A minibinder and its variants against acyl-homoserine-lactone synthase

The starting design was a 67-residue minibinder that rested two helices and a C-terminal loop against acyl-homoserine-lactone synthase, an enzyme from Pseudomonadota that makes quorum-sensing signals. All the structures here were computed, and the effects on binding are predictions that no experiment has tested.

Target sequence: MQVITGPAEVLPNNLYAKVAGYRHQVFVEQLGWALHTENGMESDQFDRADTVYVVAQDDNGHISGCARLLPTSRPYLLGEIFPQLLNGLAPPCSPEVWELSRFAAVDLNGQAKMPGQFSSSGARKLLEESVACAVSHGAKRLITVSPIGVERLLSRSEYHAHRAGPPMIIGGHPIFACWIDLD

Starting binder sequence: MDLKIKVKEYEFFAEYLVEKYGTKEMKEEFEKFKKEIKSLSLKEQLEKLEELLDVLEAMSGYRYIII

Predicted starting complex, target first:
């Protein structure tokens, strides 16, 4: 697994388009989220010039994972689209709080689809690289919009995750706002 | 978190994954599973649900994504 981080303009030619295609395959085709797509690519209003991406590639150069980091000092997914998940609390807005979104560590070549197999180490690596990237931008905490199962996954890791609000079913998916403490 | 509350949440999430992504046969097996574990202690019920959720989350892709 090789990991490259940075805004889209810093990424090698075509890598952002590959990430947008990977996001379409995971979030739209496999998981059924009603997201805007165009030409087999998924992007939204939070894919900006200053958005920071974390991109994982396998030995053949195929995307094996991605993540998106957004400063909470500017508009972000939880604050703009899912504020109800905060149960009446104001969305965080701090240079020390970043949002992690569009995180996926799914091997679309079929092997990592096996239950409990390869993707555990890949997901751990991608999360570690995402955390390291966020810390390099001054983050002390991450905020997420996560499926309810992510709390269980993170409880088995070294990271301290906790609910920012109760789970809700939105778009047919049980999701919640989740804090991840980086220290 | 209260062990009883934790078991209810895990059962809810397992049921959600089975209903959303499961076959008709898996849904029937899940109803049998729910009845079978009720005779176990809450700790044992949680252990069985954790094993089931590991499989369901891997099968559904839910353990590898953040929105």
């Amino acid at each position: 697994m090789q990991v490259i981080t940075g805004p889209a303009e810093v990424l090698p030619n075509n890598l952002y388009a590959k990430v947008a295609g990977y996001r379409h395959q995971v979030f739209v085709e496999q998981l059924g989220w009603a997201l805007h797509t165009e030409n087999g690519m998924e992007s939204d209003q939070f894919d900006r010039a200053d958005t920071v991406y974390v991109v994982a590639q396998d030995d053949n150069g195929h995307i094996s994972g991605c993540a998106r980091l957004l400063p909470t000092s500017r508009p972000y997914l939880l604050g703009e689209i899912f504020p109800q998940l905060l149960n009446g609390l104001a969305p965080p807005c701090s240079p020390e709080v970043w949002e992690l979104s569009r995180f996926a560590a799914v091997d679309l070549n079929g092997q990592a689809k096996m239950p409990g197999q390869f993707s555990s180490s890949g997901a751990r690596k991608l999360l570690e690289e995402s955390v390291a990237c966020a810390v390099s931008h001054g983050a002390k905490r991450l905020i997420t919009v996560s499926p309810i199962g992510v709390e269980r996954l993170l409880s088995r890791s070294e990271y301290h995750a906790h609910r920012a609000g109760p789970p809700m079913i939105i778009g047919g998916h049980p999701i919640f706002a989740c804090w991840i403490d980086l220290d | 978190m209260d062990l009883k509350i934790k078991v209810k949440e895990y059962e809810f999430f397992a049921e959600y994954l089975v209903e959303k992504y499961g076959t008709k046969e898996m849904k029937e097996e899940f109803e049998k599973f729910k009845k079978e574990i009720k005779s176990l202690s809450l700790k044992e019920q949680l252990e069985k649900l954790e094993e089931l959720l590991d499989v369901l989350e891997a099968m559904s892709g839910y353990r590898y994504i953040i929105i």

On the binder's first helix, Glu9 paired with target Arg163, while Phe12, Phe13 and Tyr16 covered a patch around target Ile148, Ile169 and Pro174. On its third helix, Asp54 and Glu57 faced target Arg152. Its tail, Ile65 through Ile67, lay among hydrophobic side chains and made backbone hydrogen bonds with target Arg102, Phe103 and Val145. Each trial was compared with the best design up to then, the parent sequence.

With M1W applied in the first trial, predicted binding stayed about flat. Binder Met1, in the N-terminal loop, had only grazed target Arg163, and tryptophan found no lasting contact. The large ring apparently had nothing to settle against, and the parent sequence was kept.

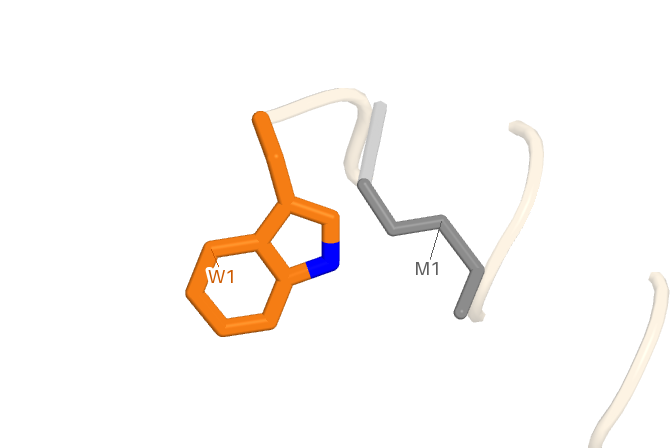
M1W is shown with the old binder laid onto the new pose, the old side chain gray and the new one orange; target residues, blue in these close-ups, are too distant to be drawn. Here and below, any dashes link polar atoms that lie close in one sampled model; the text follows the consensus of the predictions, so the two can differ.

In the second trial, predicted binding after E9D was far stronger. Both acids formed a salt bridge from the first helix to target Arg163, but aspartate is one methylene shorter. With it, binder Tyr10 gained packing against target Ile148 and a hydrogen bond to target Glu151, and binder Met1 settled against that same arginine. The shorter bridge may have seated the helix more snugly. E9D was carried forward.

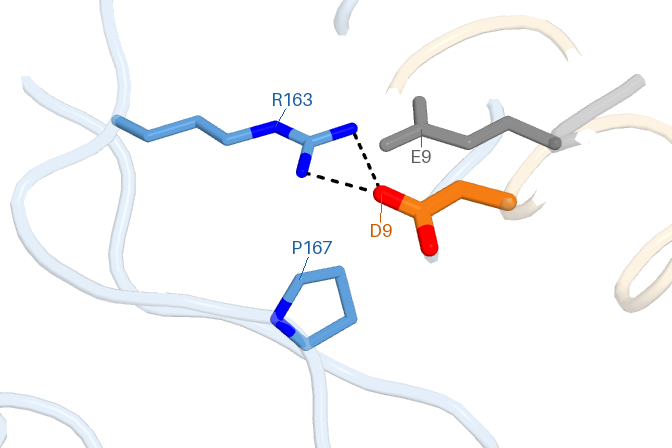
E9D is shown with target Arg163 and Pro167.

In the third trial, the Y64G variant's modelled grip was about as tight as before. Binder Tyr64, in the C-terminal loop, had rested on target Ser120, Ala123 and Leu153, whereas glycine made only glancing contacts. Binder Asp54 lost its bridge to target Arg156, and binder Ile65 left target Phe27. Binder Arg63 also moved away from the like charge of target Arg156, which perhaps offset those losses. The mutation was not kept.

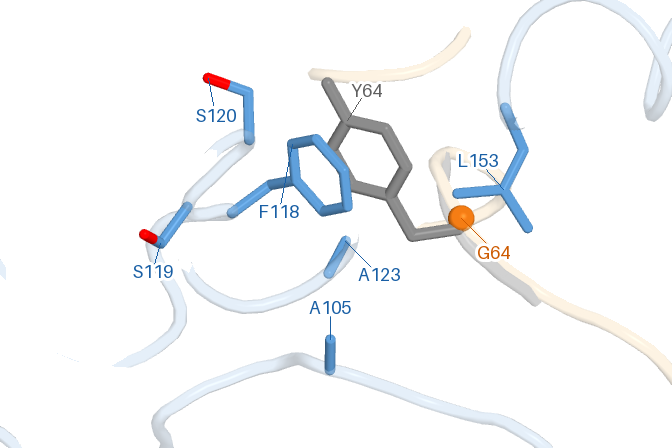
Y64G is shown with target residues including Phe118, Ser120, Ala123 and Leu153.

When Y10M was applied in the fourth trial, binding was predicted to weaken greatly. Binder Tyr10 had lain against target Ile148 and Arg152 and hydrogen-bonded to Glu151. Methionine, with neither ring nor hydroxyl, merely brushed the arginine. A new salt bridge from binder Glu50 to target Arg152 evidently could not compensate.

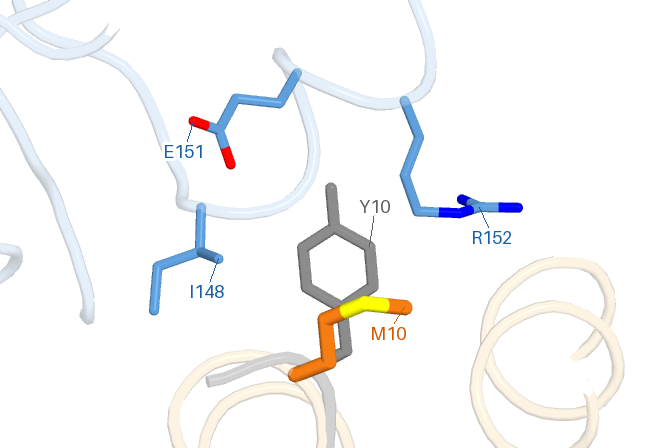
Y10M is shown with target Ile148, Glu151 and Arg152.

In the fifth trial, F13Q made the binder far inferior to the parent sequence in predicted binding. Binder Phe13 had covered target Ile148, Gly149 and Pro174, a nonpolar patch likely to suit an amide poorly. The variant could not be placed reliably on the target, so its contacts could not be interpreted.

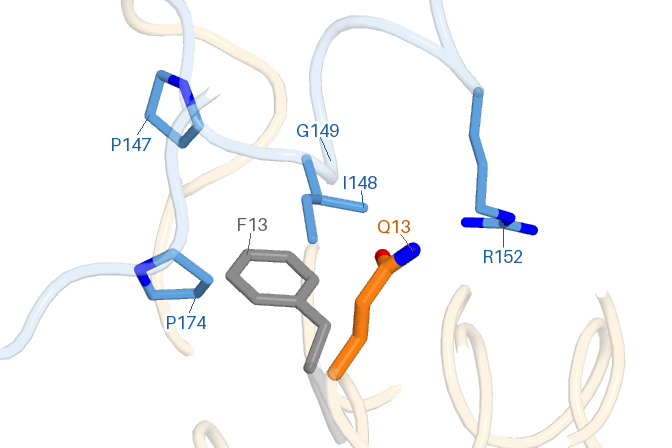
F13Q is shown with target Pro147, Ile148, Gly149, Arg152 and Pro174.

The sixth trial, Y62F, was a step back in computed binding. The ring in the binder's loop still lay against target Leu31 and Pro147, but without its hydroxyl it lost the hydrogen bond to target His173. Binder Arg63 also came near the like charge of target Arg152. Either change could have contributed, and tyrosine stayed.

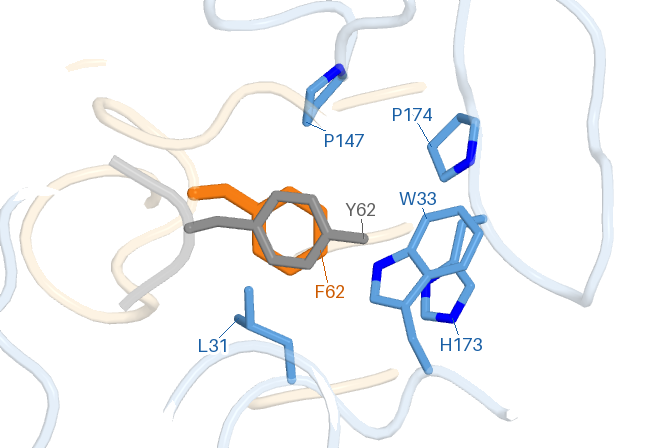
Y62F is shown with target Leu31, Trp33, Pro147, His173 and Pro174.

With F12L applied in the seventh trial, predicted binding went up. Binder Phe12 had pressed against target Ile148 and Ile169, which leucine only skimmed. Elsewhere, binder Phe13 reached target Pro147, binder Tyr21 hydrogen-bonded to the backbone of target Leu31, and binder Glu50 bridged to target Arg152. Hydrogen bonds from binder Tyr16 and Tyr62 to target Gly172 and His173, respectively, were lost, although Tyr62 had a partner in target Trp33. The smaller side chain may have let its neighbours fit better. F12L joined E9D in the parent sequence.

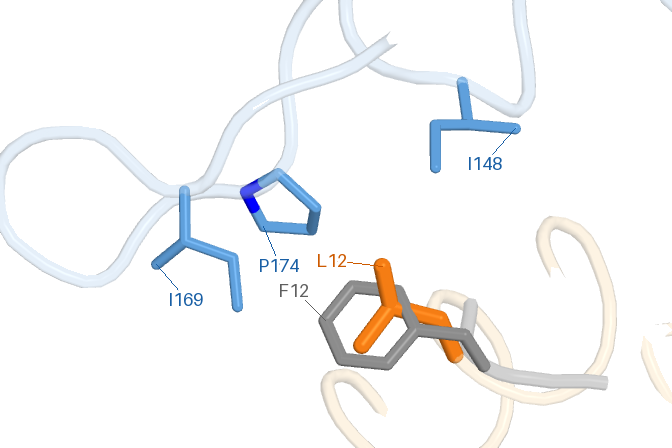
F12L is shown with target Ile148, Ile169 and Pro174.

In the eighth trial, modelled binding after F13A was much weaker. The binder's phenylalanine had spanned target Pro147, Ile148, Gly149 and Pro174, and alanine reached only Ile148. Hydrogen bonds from binder Tyr21 to target Leu31 and from binder Tyr62 to target Trp33 also disappeared. Being nonpolar was apparently not enough without the ring's breadth.

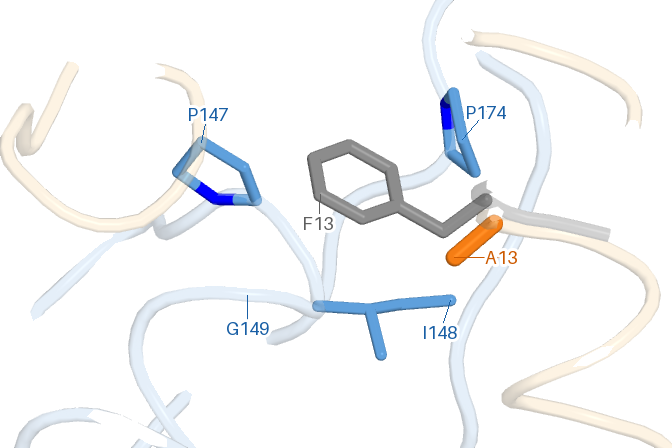
F13A is shown with target Pro147, Ile148, Gly149 and Pro174.

In the ninth trial, the D54L variant's predicted grip was looser than before. Binder Asp54, on the third helix, had formed a salt bridge with target Arg152, which uncharged leucine hardly met. Binder Glu50 also lost its salt bridge and backbone hydrogen bond to that arginine, suggesting that these acids worked as a group.

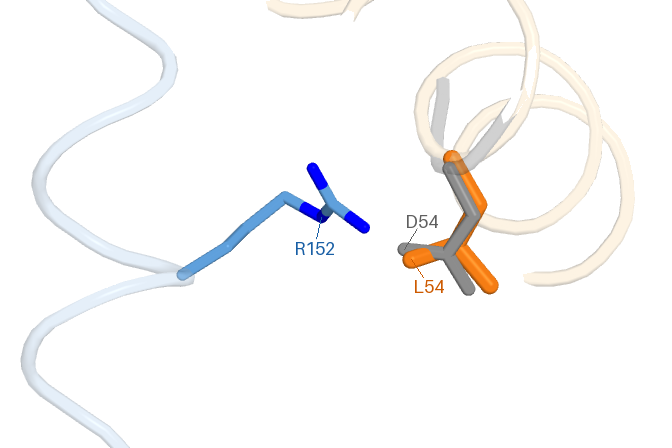
D54L is shown with target Arg152.

When Y21F was applied in the tenth trial, binding was predicted to strengthen. Binder Tyr21, on the first helix, had hydrogen-bonded to the backbone of target Leu31, while phenylalanine sat lightly beside target Gln30 and Leu31. The contacts did not explain the gain, though a hydroxyl can cost more to remove from water than its bond repays. Y21F was carried forward.

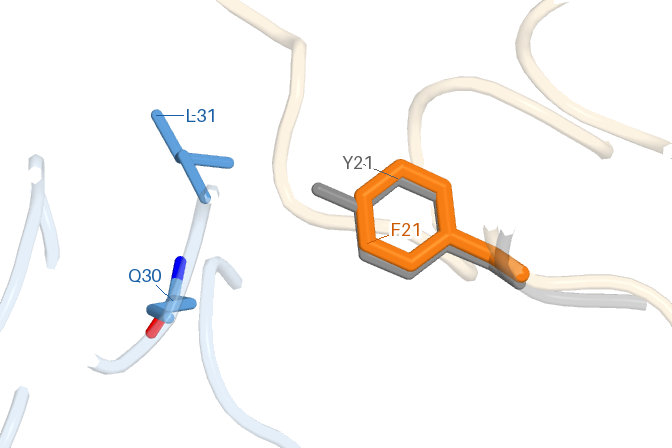
Y21F is shown with target Gln30 and Leu31.

In the eleventh trial, S60N left the binder inferior to the parent sequence in expected binding. At this third-helix position, serine and asparagine alike made only faint contact with target Gln30 and Leu31, so the interface offered no clear reason.

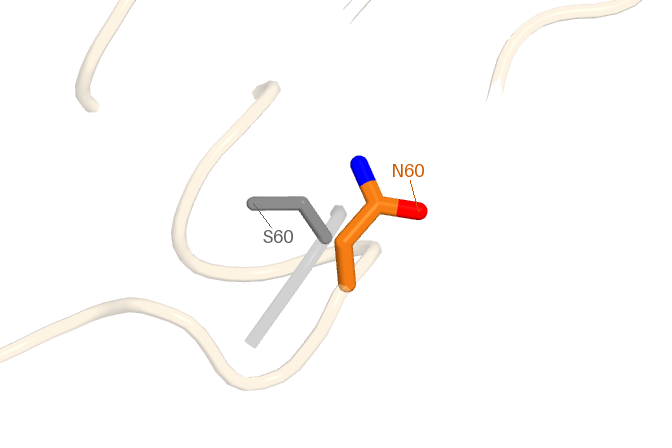
S60N is shown with no target residue near enough to be drawn.

The twelfth trial, I67A, was a regression in predicted binding. The binder's terminal residue kept its backbone hydrogen bonds to target Arg102 and Val145 and still touched Trp33 and Val145, but no longer reached Pro147. Binder Tyr62 and Ile65 gained contact with target Trp33, while binder Tyr16 lost its packing against target His173. Alanine probably left the site underfilled.

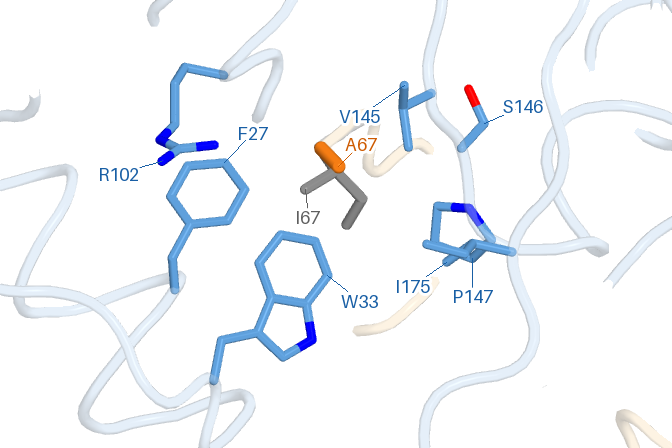
I67A is shown with target residues including Trp33, Arg102, Val145 and Pro147.

With E57D applied in the thirteenth trial, computed binding went down sharply. Both acids bridged from the third helix to target Arg152, and binder Ile65 even gained contact with target Phe118, so the contacts did not account for the drop. Perhaps the shorter side chain reached the arginine only with strain. The same shortening had helped at binder position 9.

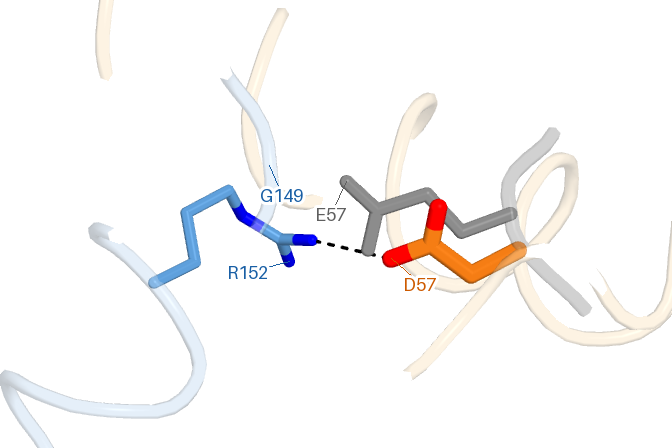
E57D is shown with target Gly149 and Arg152.

In the fourteenth trial, predicted binding after I65S was far weaker. Binder Ile65 had nestled against target Phe27, Leu31 and Ala104, whereas small, polar serine only skirted this greasy surface. Binder Phe13 and Ile67 both lost contact with target Pro147, and binder Tyr62 lost its bond to target Trp33. Although binder Lys20 gained a hydrogen bond to the backbone of target Leu31, the wider interface seemed to loosen.

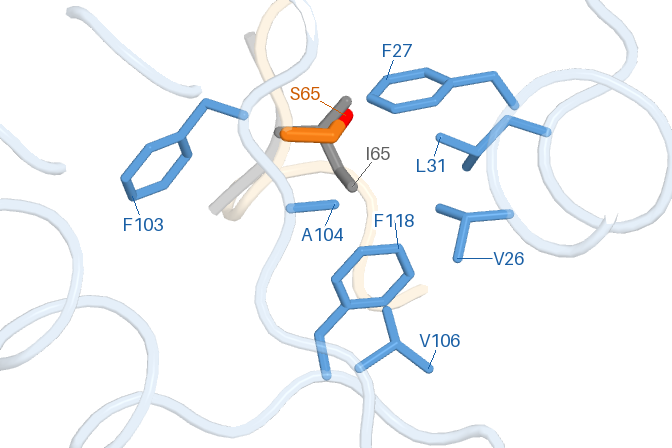
I65S is shown with target residues including Phe27, Leu31, Phe103 and Ala104.

The fifteenth trial applied F13Q to the updated parent sequence, and the modelled grip was far looser than before. Binder Phe13 had covered target Pro147, Ile148 and Gly149, and glutamine retained only Ile148. Binder Tyr10, Glu50 and Tyr62 lost hydrogen bonds to target Glu151, Arg152 and Trp33, respectively. Like the earlier replacements here, this suggested a need for a broad hydrophobic face.

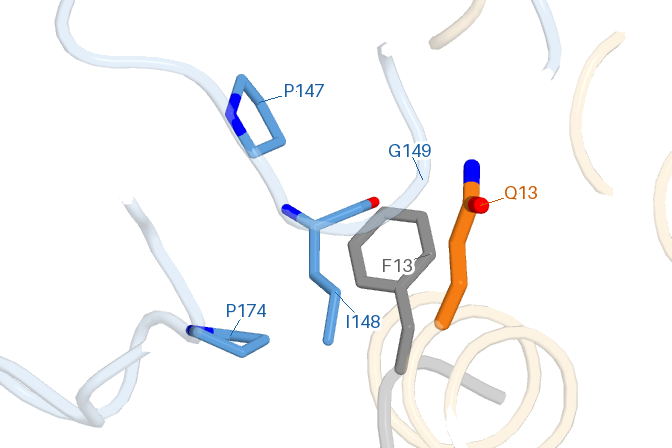
F13Q is shown with target Pro147, Ile148, Gly149 and Pro174.

The best design overall carried E9D, F12L and Y21F. It was predicted to bind far better than the starting design, and its interface was modelled with confidence.

Final binder sequence: MDLKIKVKDYELFAEYLVEKFGTKEMKEEFEKFKKEIKSLSLKEQLEKLEELLDVLEAMSGYRYIII

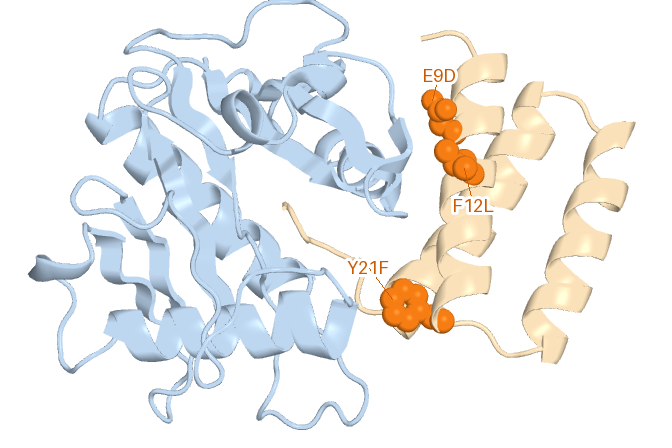
The whole final complex is shown with the target pale blue, the binder pale orange and the side chains that differ from the start as orange spheres.

Against this target, the predictions favored a first helix with a short acid, Asp9, facing target Arg163, Tyr10 supplying both a ring and a hydroxyl, and Phe13 covering target Pro147 through Gly149. They preferred leucine to phenylalanine at binder position 12, and phenylalanine to tyrosine at 21. On the third helix they favored acids around target Arg152, with aspartate at 54 and the longer glutamate at 57. In the binder's tail they favored Tyr62 with its hydroxyl, bulky hydrophobic side chains at 65 and 67, and probably the backbone pairing of Ile66 and Ile67, though no trial isolated it.

Binder positions 1 and 64 each tolerated the one mutation tried. The changes to avoid, by these predictions, were removing the rings at 10 and 13, replacing the acid at 54 with leucine, shortening the acid at 57, placing asparagine at 60, and trading the isoleucines at 65 and 67 for small side chains.